# Designing an antibody Fv against a DUF1127 protein

The target is a small DUF1127 domain-containing protein from Rhodobacterales. Its binding site combines helical surfaces with neighbouring loop residues and the C-terminal tail.

Target sequence: MAIASNITTTNAGAFDRIQAAFRALSERVAQYKVYRATINELQELSNRELADLGISRSMIKRLAYEAAYEH

Starting Fv: VH: EVHLVESGGALVKPGGSLKLSCAASGFSFRVFRMSWVRQTPDKRLEWVATISPYGKKKYYPDSVKGQFTISRDNAKNTLYLQMSSLKSEDTAMYYCSIPRFYGALYWGQGTSVTVSS VL: DVLMTQTPLSLPVSLGDQASISCKSSQSLVDSDGDTTLEWYLQKPGQSPKLLVYKVSNRFSGVPDRFSGSGSGTDFTLKISRVEAEDLGTYYCFQGTRYTSAFGGGTKLEIK

Predicted starting complex, target first:
């Protein structure tokens, strides 16, 4: 009774940790896709268009990182 | 060219609510942080809210925290400011802006909010 | 929480004079990249504020070279070498991070 209860609780905890790991990975993949899409969009802008926004081409990766990861 | 147009400003009674809008064009709206800034009648400028590009992070000064809510709709290129429990000290011209990365701040024309009995 | 203290609050001048506006921050404005995130804005009567200077000393596009910014750490200055009528209005210093920002109290540049 108690041993089976403990085993059941332990298995449920392991499944929860595995599901959390999959969700974390899925979020990282989604963030990376946003990162790449943002880089591609900003790279299509002319140097004048970037300057009008107060950024240079060297800032594109940082701006895309912020857009994708929002920290 | 960058273009920002605020709307929704009105005269409201104390304790009232109001939602401001900002229509954005001429740039990739979804990749930039956006902010609201207000200018009070004594000409002081105050930052009141910032929102991250996808809306996951929102920032407010203590003076309006819990009272204002910033939001955005990237499909419509529109920024919003929901204001509640309005007080006379919230009377100001409200501007939306692009707080660019260590650089220029673009401003709209502003929309006027008056909180008065 | 960064406080921006701007002096003077009012600066009467004659056309052609040099004008100097001070801005002091409560903490260093040097970010982790070594950049100093200090900007200057001018608001002319009836208009929204316009960027003049970013990163302490860089003039924004179209800003005349009679405007110059300087300073480091916590102490910053905007100078106008020869004031013209179009320079009148209220000047604000500003600092911002990706998360928060603050303005100085403003300096009204006006004719004596």
């Amino acid at each position: 009774m108690a041993i089976a209860s403990n085993i059941t609780t332990t298995n449920a905890g392991a499944f929860d940790r595995i599901q959390a790991a999959f969700r974390a990975l899925s979020e990282r993949v989604a963030q990376y896709k946003v990162y790449r899409a943002t880089i591609n969009e900003l790279q299509e802008l002319s140097n004048r268009e970037l300057a009008d926004l107060g950024i240079s081409r060297s800032m594109i990766k940082r701006l895309a990182y912020e857009a994708a990861y929002e920290h | 060219e960058v273009h920002l147009v605020e709307s929704g400003g009105a005269l409201v009674k104390p304790g009232g609510s109001l939602k401001l809008s900002c229509a954005a064009s001429g740039f990739s709206f979804r990749v930039f942080r956006m902010s609201w800034v207000r200018q009070t009648p004594d000409k002081r400028l105050e930052w009141v809210a910032t929102i991250s590009p996808y809306g996951k992070k929102k920032y407010y000064p203590d003076s309006v925290k819990g009272q204002f809510t910033i939001s955005r709709d990237n499909a419509k290129n529109t920024l919003y400011l929901q204001m509640s429990s309005l007080k006379s000290e919230d009377t100001a011209m409200y501007y939306c802006s692009i707080p660019r990365f260590y650089g220029a701040l673009y401003w709209g024309q502003g929309t006027s909010v008056t909180v008065s009995s | 929480d960064v406080l921006m203290t701007q002096t003077p609050l009012s600066l009467p001048v004659s056309l052609g004079d040099q004008a100097s506006i001070s801005c002091k921050s409560s903490q260093s404005l040097v970010d982790s990249d070594g950049d100093t995130t200090l900007e200057w804005y001018l608001q002319k009567p009836g208009q929204s504020p316009k960027l003049l200077v970013y990163k302490v000393s860089n003039r924004f596009s179209g800003v005349p070279d009679r405007f110059s910014g300087s300073g480091s750490g916590t102490d910053f200055t905007l100078k106008i070498s020869r004031v013209e009528a179009e320079d009148l209005g209220t000047y604000y210093c500003f600092q911002g991070t990706r998360y928060t920002s603050a303005f100085g109290g403003g300096t009204k540049l006006e004719i004596k």

Every structure here is modelled, and every verdict on binding is a prediction drawn from the modelled interface, with nothing measured. Binder residues are marked HC (heavy chain) or LC (light chain) and numbered sequentially along each chain. Each round is compared with the parent sequence, the best design so far.

## The heavy-chain loops and the target's acidic residues

Round 1. What does HC F32Y/S52G/K57S/R100F do to the predicted strength of the complex?

Result: It weakens it. In the parent, HC F32 rests against target L53, I55 and L63, and HC S52 hydrogen-bonds to target E70. HC K57 only grazes that glutamate, and HC R100 has no stable partner. The variant cannot be placed reliably, but adding a hydroxyl at a hydrophobic patch and removing one beside an acid are both plausible costs.

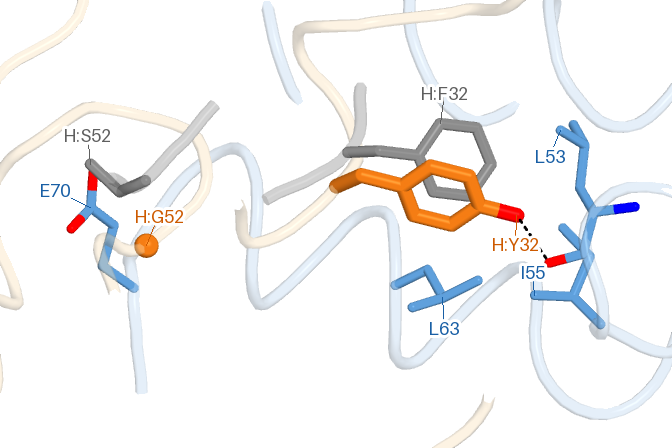
HC F32Y/S52G near target L53, I55, L63 and E70, with old side chains gray, new ones orange and target residues blue. Here and below, any dashes link polar atoms that lie close in one sampled model; the description keeps to bonds found in a majority of the models.

Round 2. Is HC R30N/S52F/G55S with LC D33Y predicted to bind worse than the parent sequence?

Result: Yes, worse. The parent's HC R30 hydrogen-bonds to target T38 and forms a salt bridge with target E41, while LC D33 pairs with target R62. Neutral replacements cannot keep those charge pairs. Phenylalanine also lacks the hydroxyl HC S52 offers target E70, which HC G55 merely brushes. The variant's own contacts are uncertain.

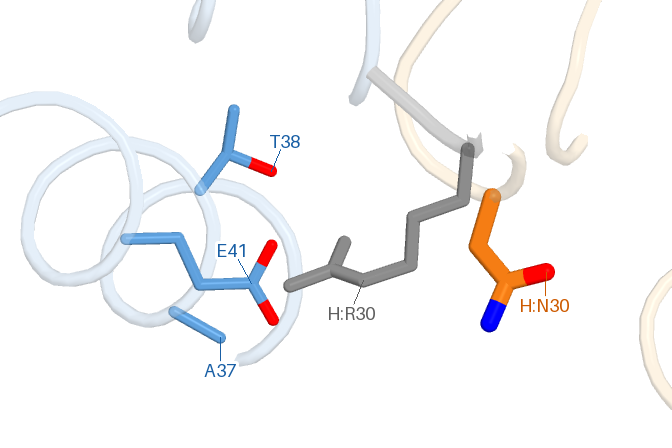
HC R30N with target A37, T38 and E41.

Round 3. How is HC Y54R/F101Y expected to fare against the target?

Result: It fares better and becomes the parent sequence. HC Y54 lay against target V34. The arginine instead forms a salt bridge with target E27, hydrogen-bonds to the backbone of target A68 and packs against target E70, keeping the backbone hydrogen bond there. At HC 101, tyrosine gives up phenylalanine's packing on target M59 and R62, stays against target E66 and adds a hydrogen bond to it.

Both changes suit an acidic surface. Together they seem to outweigh the loss of the LC D33 salt bridge and of HC S28's packing against target E41.

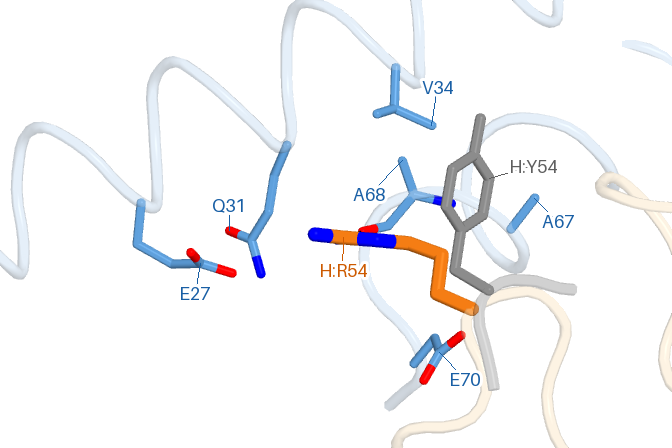
HC Y54R with target E27, Q31, V34, A67, A68 and E70.

Round 4. Does the binder's predicted grip improve with HC F32I/Y101F?

Result: No, it worsens. Isoleucine replaces the flat ring that covers target L53 and L63 with a smaller, branched group, and phenylalanine cannot make HC Y101's hydrogen bond to target E66. Either could matter, since no dependable pose emerges.

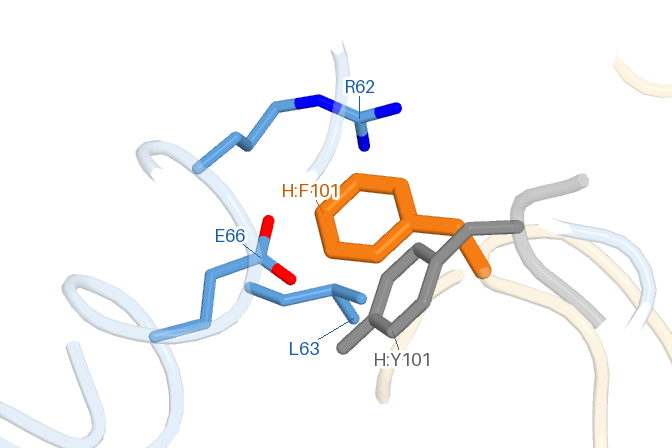
HC Y101F overlaid on the parent's pose, with target R62, L63 and E66.

Round 5. If only variants predicted to improve binding are worth making, does HC G55V/K57M/Y101V with LC Y99F qualify?

Result: It does not; predicted binding goes down. HC V101 packs against target M59 and R62 but loses the hydrogen bond to target E66. LC F99 likewise loses tyrosine's bond to the backbone of target H71. HC V55 and M57 only skim the target's tail, so the added hydrophobic surface apparently does not repay the missing hydroxyls.

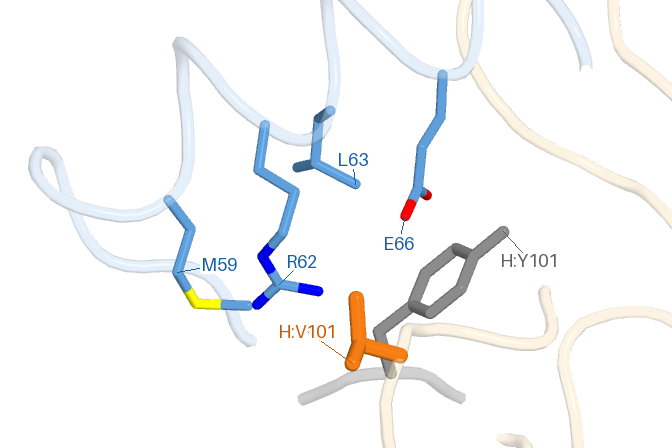
HC Y101V with target M59, R62, L63 and E66.

## The rim and core of the interface

Round 6. What does HC S28D/A104V/Y106N with LC Y99R do to the modelled strength of the complex?

Result: It weakens it greatly. HC S28 hydrogen-bonds to target E41, which an aspartate would probably repel. The changes also remove the tyrosines that bond to the target backbone, HC Y106 at D52 and LC Y99 at H71. HC A104 has no lasting contact to lose. Without a trustworthy pose, the blame cannot be divided.

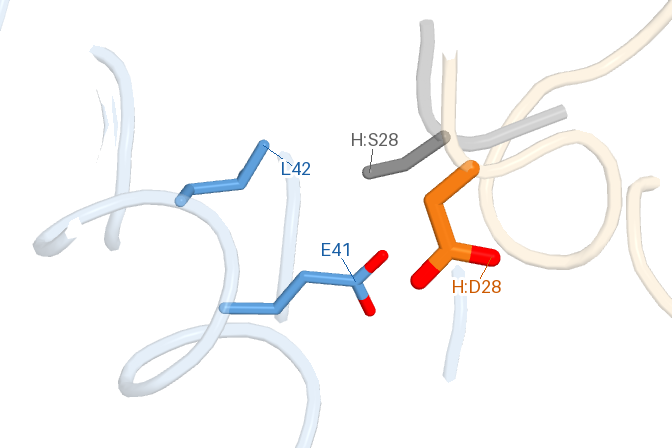
HC S28D overlaid on the parent's pose, with target E41 and L42.

Round 7. Is HC R30S/R54Y/Y101F/A104M a worse binder in the prediction?

Result: Yes, it is worse. HC S30 loses arginine's hold on target T38 and E41. HC Y54 returns to target V34, giving up the bonds to target E27 and A68, and HC F101 trades target E66 for packing on M59, R62 and L63. HC 104 still makes no steady contact. New contacts elsewhere, including a salt bridge from HC R33 to target E66, do not appear to compensate.

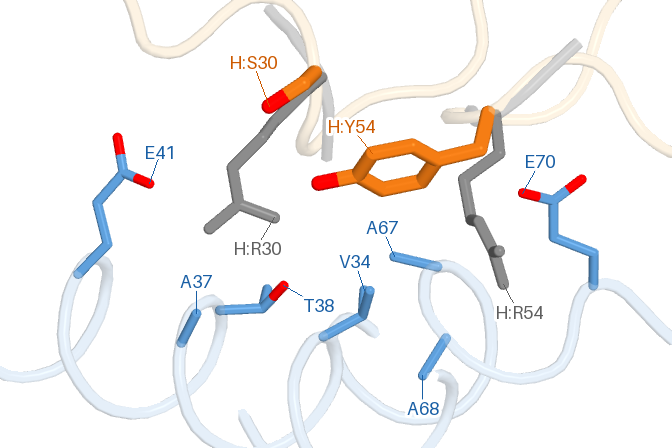
HC R30S/R54Y with target V34, A37, T38, E41, A67, A68 and E70.

Round 8. How does HC F27Y/P53F compare with the parent sequence in the model?

Result: It fares worse. HC F27 sits against target L53, and the compact HC P53 against target A67 and E70. A hydroxyl may be unwelcome beside the leucine, or a large ring may crowd the proline's space. The variant's placement is too uncertain to say.

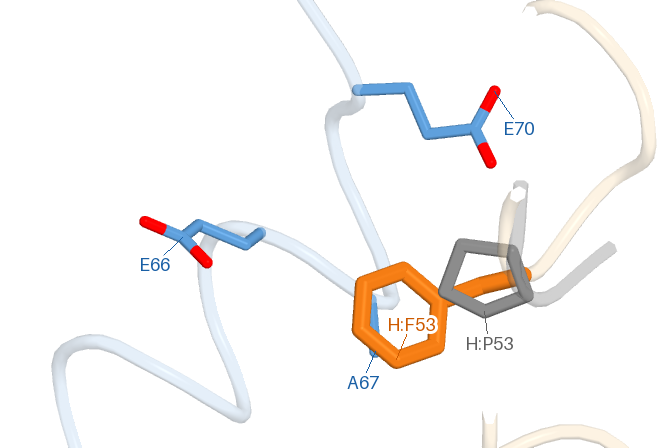
HC P53F with target E66, A67 and E70.

Round 9. Is the target expected to be bound better with HC S28D/Y106E?

Result: No, worse. HC S28 bonds to target E41, and HC Y106 lies against target D52 while bonding to its backbone. Each change puts an acid where the parent faces an acid, making repulsion a reasonable inference, though there is no reliable pose to confirm it.

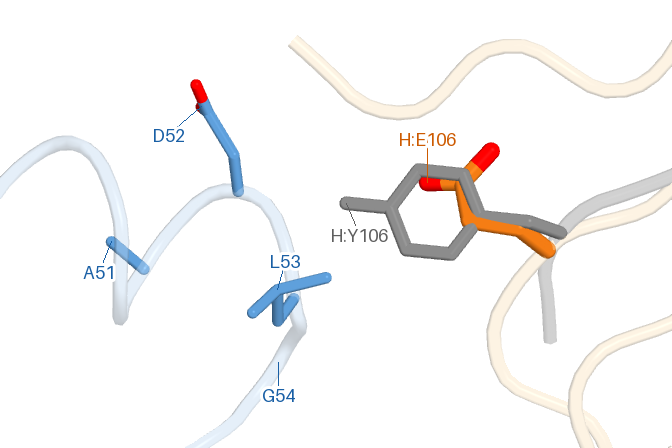
HC Y106E overlaid on the parent's pose, with target A51, D52, L53 and G54.

Round 10. Does HC S28G/F32M/R54D/Y101F qualify as a predicted improvement?

Result: It does not; binding is expected to drop. The variant removes the hydroxyls that bond to target E41 and E66, and the ring against target L53 and L63. It also reverses the charge facing target E27 and E70. All are possible costs, and the model finds no convincing arrangement.

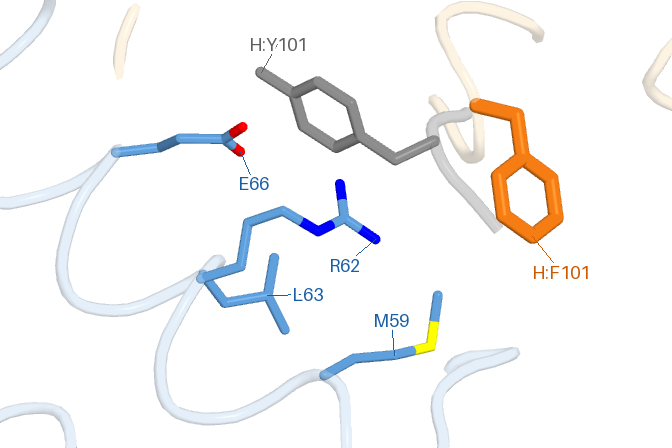
HC Y101F overlaid on the parent's pose, with target M59, R62, L63 and E66.

## CDR-H2, CDR-H3 and their neighbours

Round 11. What does HC R54W/G55K/Y101N/Y102S do to predicted binding?

Result: It weakens it. Tryptophan cannot form HC R54's salt bridge with target E27, and a lysine next door, where HC G55 hardly reaches target E70, does not rescue the variant. Small polar residues also replace the rings against target E66 (HC Y101) and M59 (HC Y102). Where the new side chains settle is unresolved.

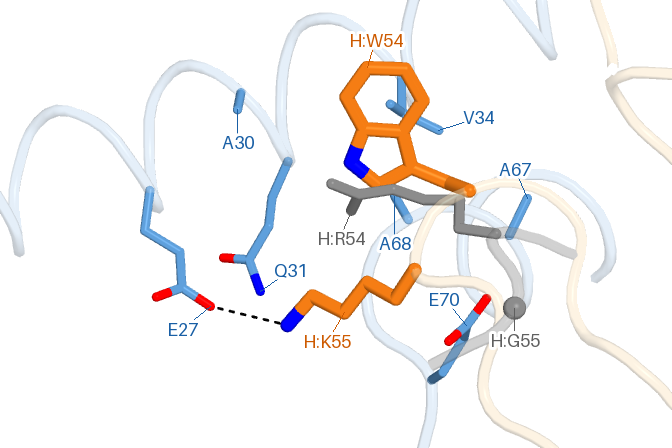
HC R54W/G55K with target E27, A30, Q31, V34, A67, A68 and E70.

Round 12. Is HC S28T/P53V/R100L/Y102N predicted to bind worse than the parent sequence?

Result: No, it binds far better in the model and becomes the parent sequence. The pose shifts. HC L100 packs against target L53, where arginine had no stable contact, and HC T28 keeps the hydrogen bond to target E41. HC V53 now meets target E66 instead of A67 and E70, and HC N102 meets target G54 instead of M59.

Unchanged residues find new partners too. HC Y101 makes a backbone-to-backbone hydrogen bond with target L53 and lies against target G54, I55, M59 and L63. HC R30 gains packing on target T38 and A67, and HC R54 rests along target A67, A68 and Y69. HC F27, V31 and S52 lose their packing on target L53, T38 and E70, respectively. A better fit of CDR-H3 to the hydrophobic patch may explain the gain, but no change is tested alone.

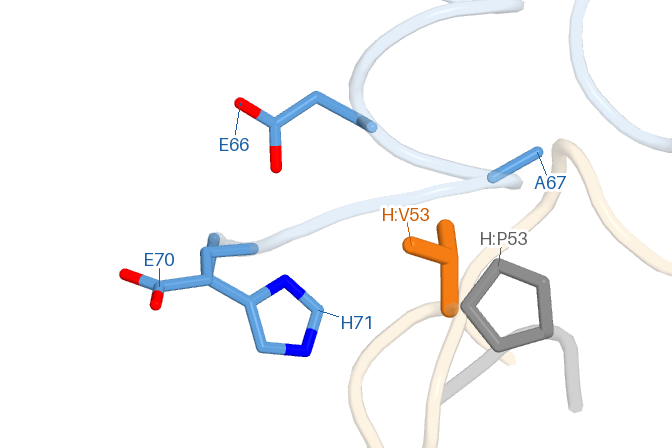
HC P53V with target E66, A67, E70 and H71.

Round 13. How is HC T28S/R30S predicted to fare?

Result: It fares far worse. Both parent residues engage target E41, and HC R30 also reaches target T38 and A67. Serine at HC 28 could still hydrogen-bond, as it does in earlier designs, so losing arginine's charge and length is the likelier cause. That remains an inference, with no firm pose for the variant.

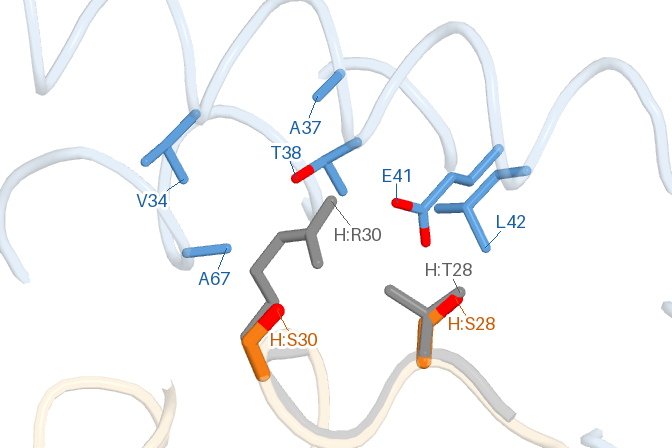
HC T28S/R30S overlaid on the parent's pose, with target V34, A37, T38, E41, L42 and A67.

Round 14. Does modelled binding improve with HC F32N/Y101F?

Result: No, it worsens. HC F101 keeps tyrosine's backbone bond to target L53 and its packing on target G54, I55, M59 and L63. HC N32, however, loses phenylalanine's contact with target L53. This points toward the small polar residue at HC 32, without clearing the other change.

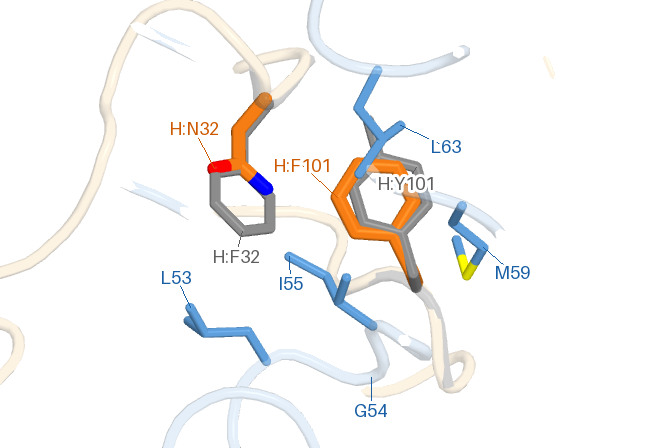
HC F32N/Y101F with target L53, G54, I55, M59 and L63.

Round 15. Would HC F32V/R54Y/K56Y/L100F earn a place among predicted improvements?

Result: It would not; predicted binding falls sharply. HC F32 and L100 both rest on target L53, and one shrinks while the other grows. Tyrosines replace the flexible, positive HC R54 and K56, which lie along target A67 to Y69 and H71. Poorer shape or charge matching is plausible, but the variant cannot be positioned with confidence.

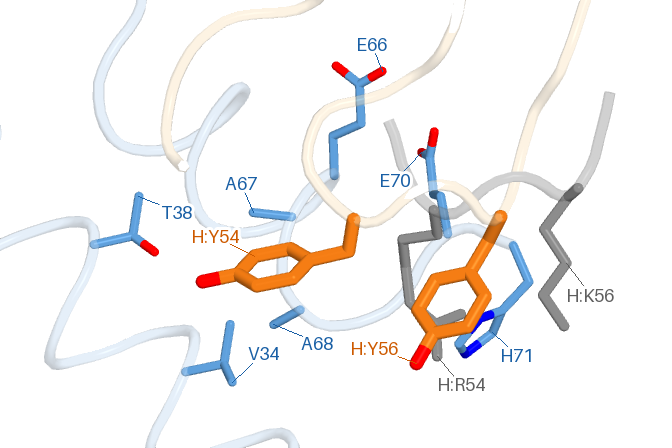
HC R54Y/K56Y with target V34, T38, E66, A67, A68, E70 and H71.

Round 16. What does HC K56M with LC T97S do to the predicted strength of the complex?

Result: Nothing notable, so the parent sequence stays. Methionine keeps lysine's packing against target H71 and adds target E70, while HC R30 slips off target A67. LC 97 has no steady contact either way. The charge at HC 56 seems dispensable in this pose.

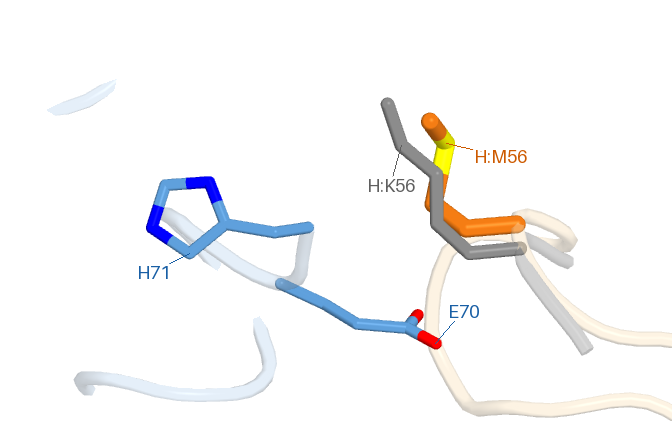
HC K56M with target E70 and H71.

## The whole interface

The best design comes from round 12 and carries HC S28T/P53V/Y54R/R100L/F101Y/Y102N. It is predicted to bind far better than the starting Fv, with a confidently modelled interface.

Final Fv: VH: EVHLVESGGALVKPGGSLKLSCAASGFTFRVFRMSWVRQTPDKRLEWVATISVRGKKKYYPDSVKGQFTISRDNAKNTLYLQMSSLKSEDTAMYYCSIPLYNGALYWGQGTSVTVSS VL: DVLMTQTPLSLPVSLGDQASISCKSSQSLVDSDGDTTLEWYLQKPGQSPKLLVYKVSNRFSGVPDRFSGSGSGTDFTLKISRVEAEDLGTYYCFQGTRYTSAFGGGTKLEIK

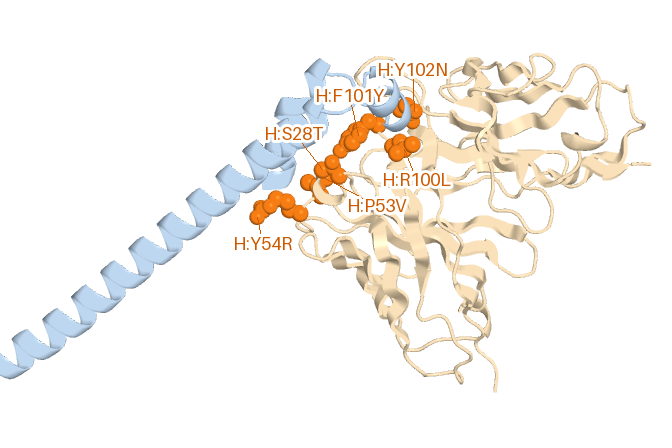
The final complex, with the target pale blue, the binder pale orange and side chains that differ from the start as orange spheres.

Since every round combines changes, preferences at single positions are inferred. The predictions favor hydrophobic cover for target L53, I55, M59 and L63: phenylalanine at HC 32, leucine at HC 100, valine at HC 31, and tyrosine at HC 101 with its backbone bonded to target L53. At target T38 and E41, they favor arginine at HC 30 beside a small hydroxyl-bearing residue at HC 28.

Along target E66 to H71, the favored design has a compact valine at HC 53 and arginine at HC 54, while HC 56 appears to accept either lysine or methionine. The predictions argue against acids facing target E41, D52 or E70, against replacing either of those arginines, and against giving up the phenylalanine at HC 32.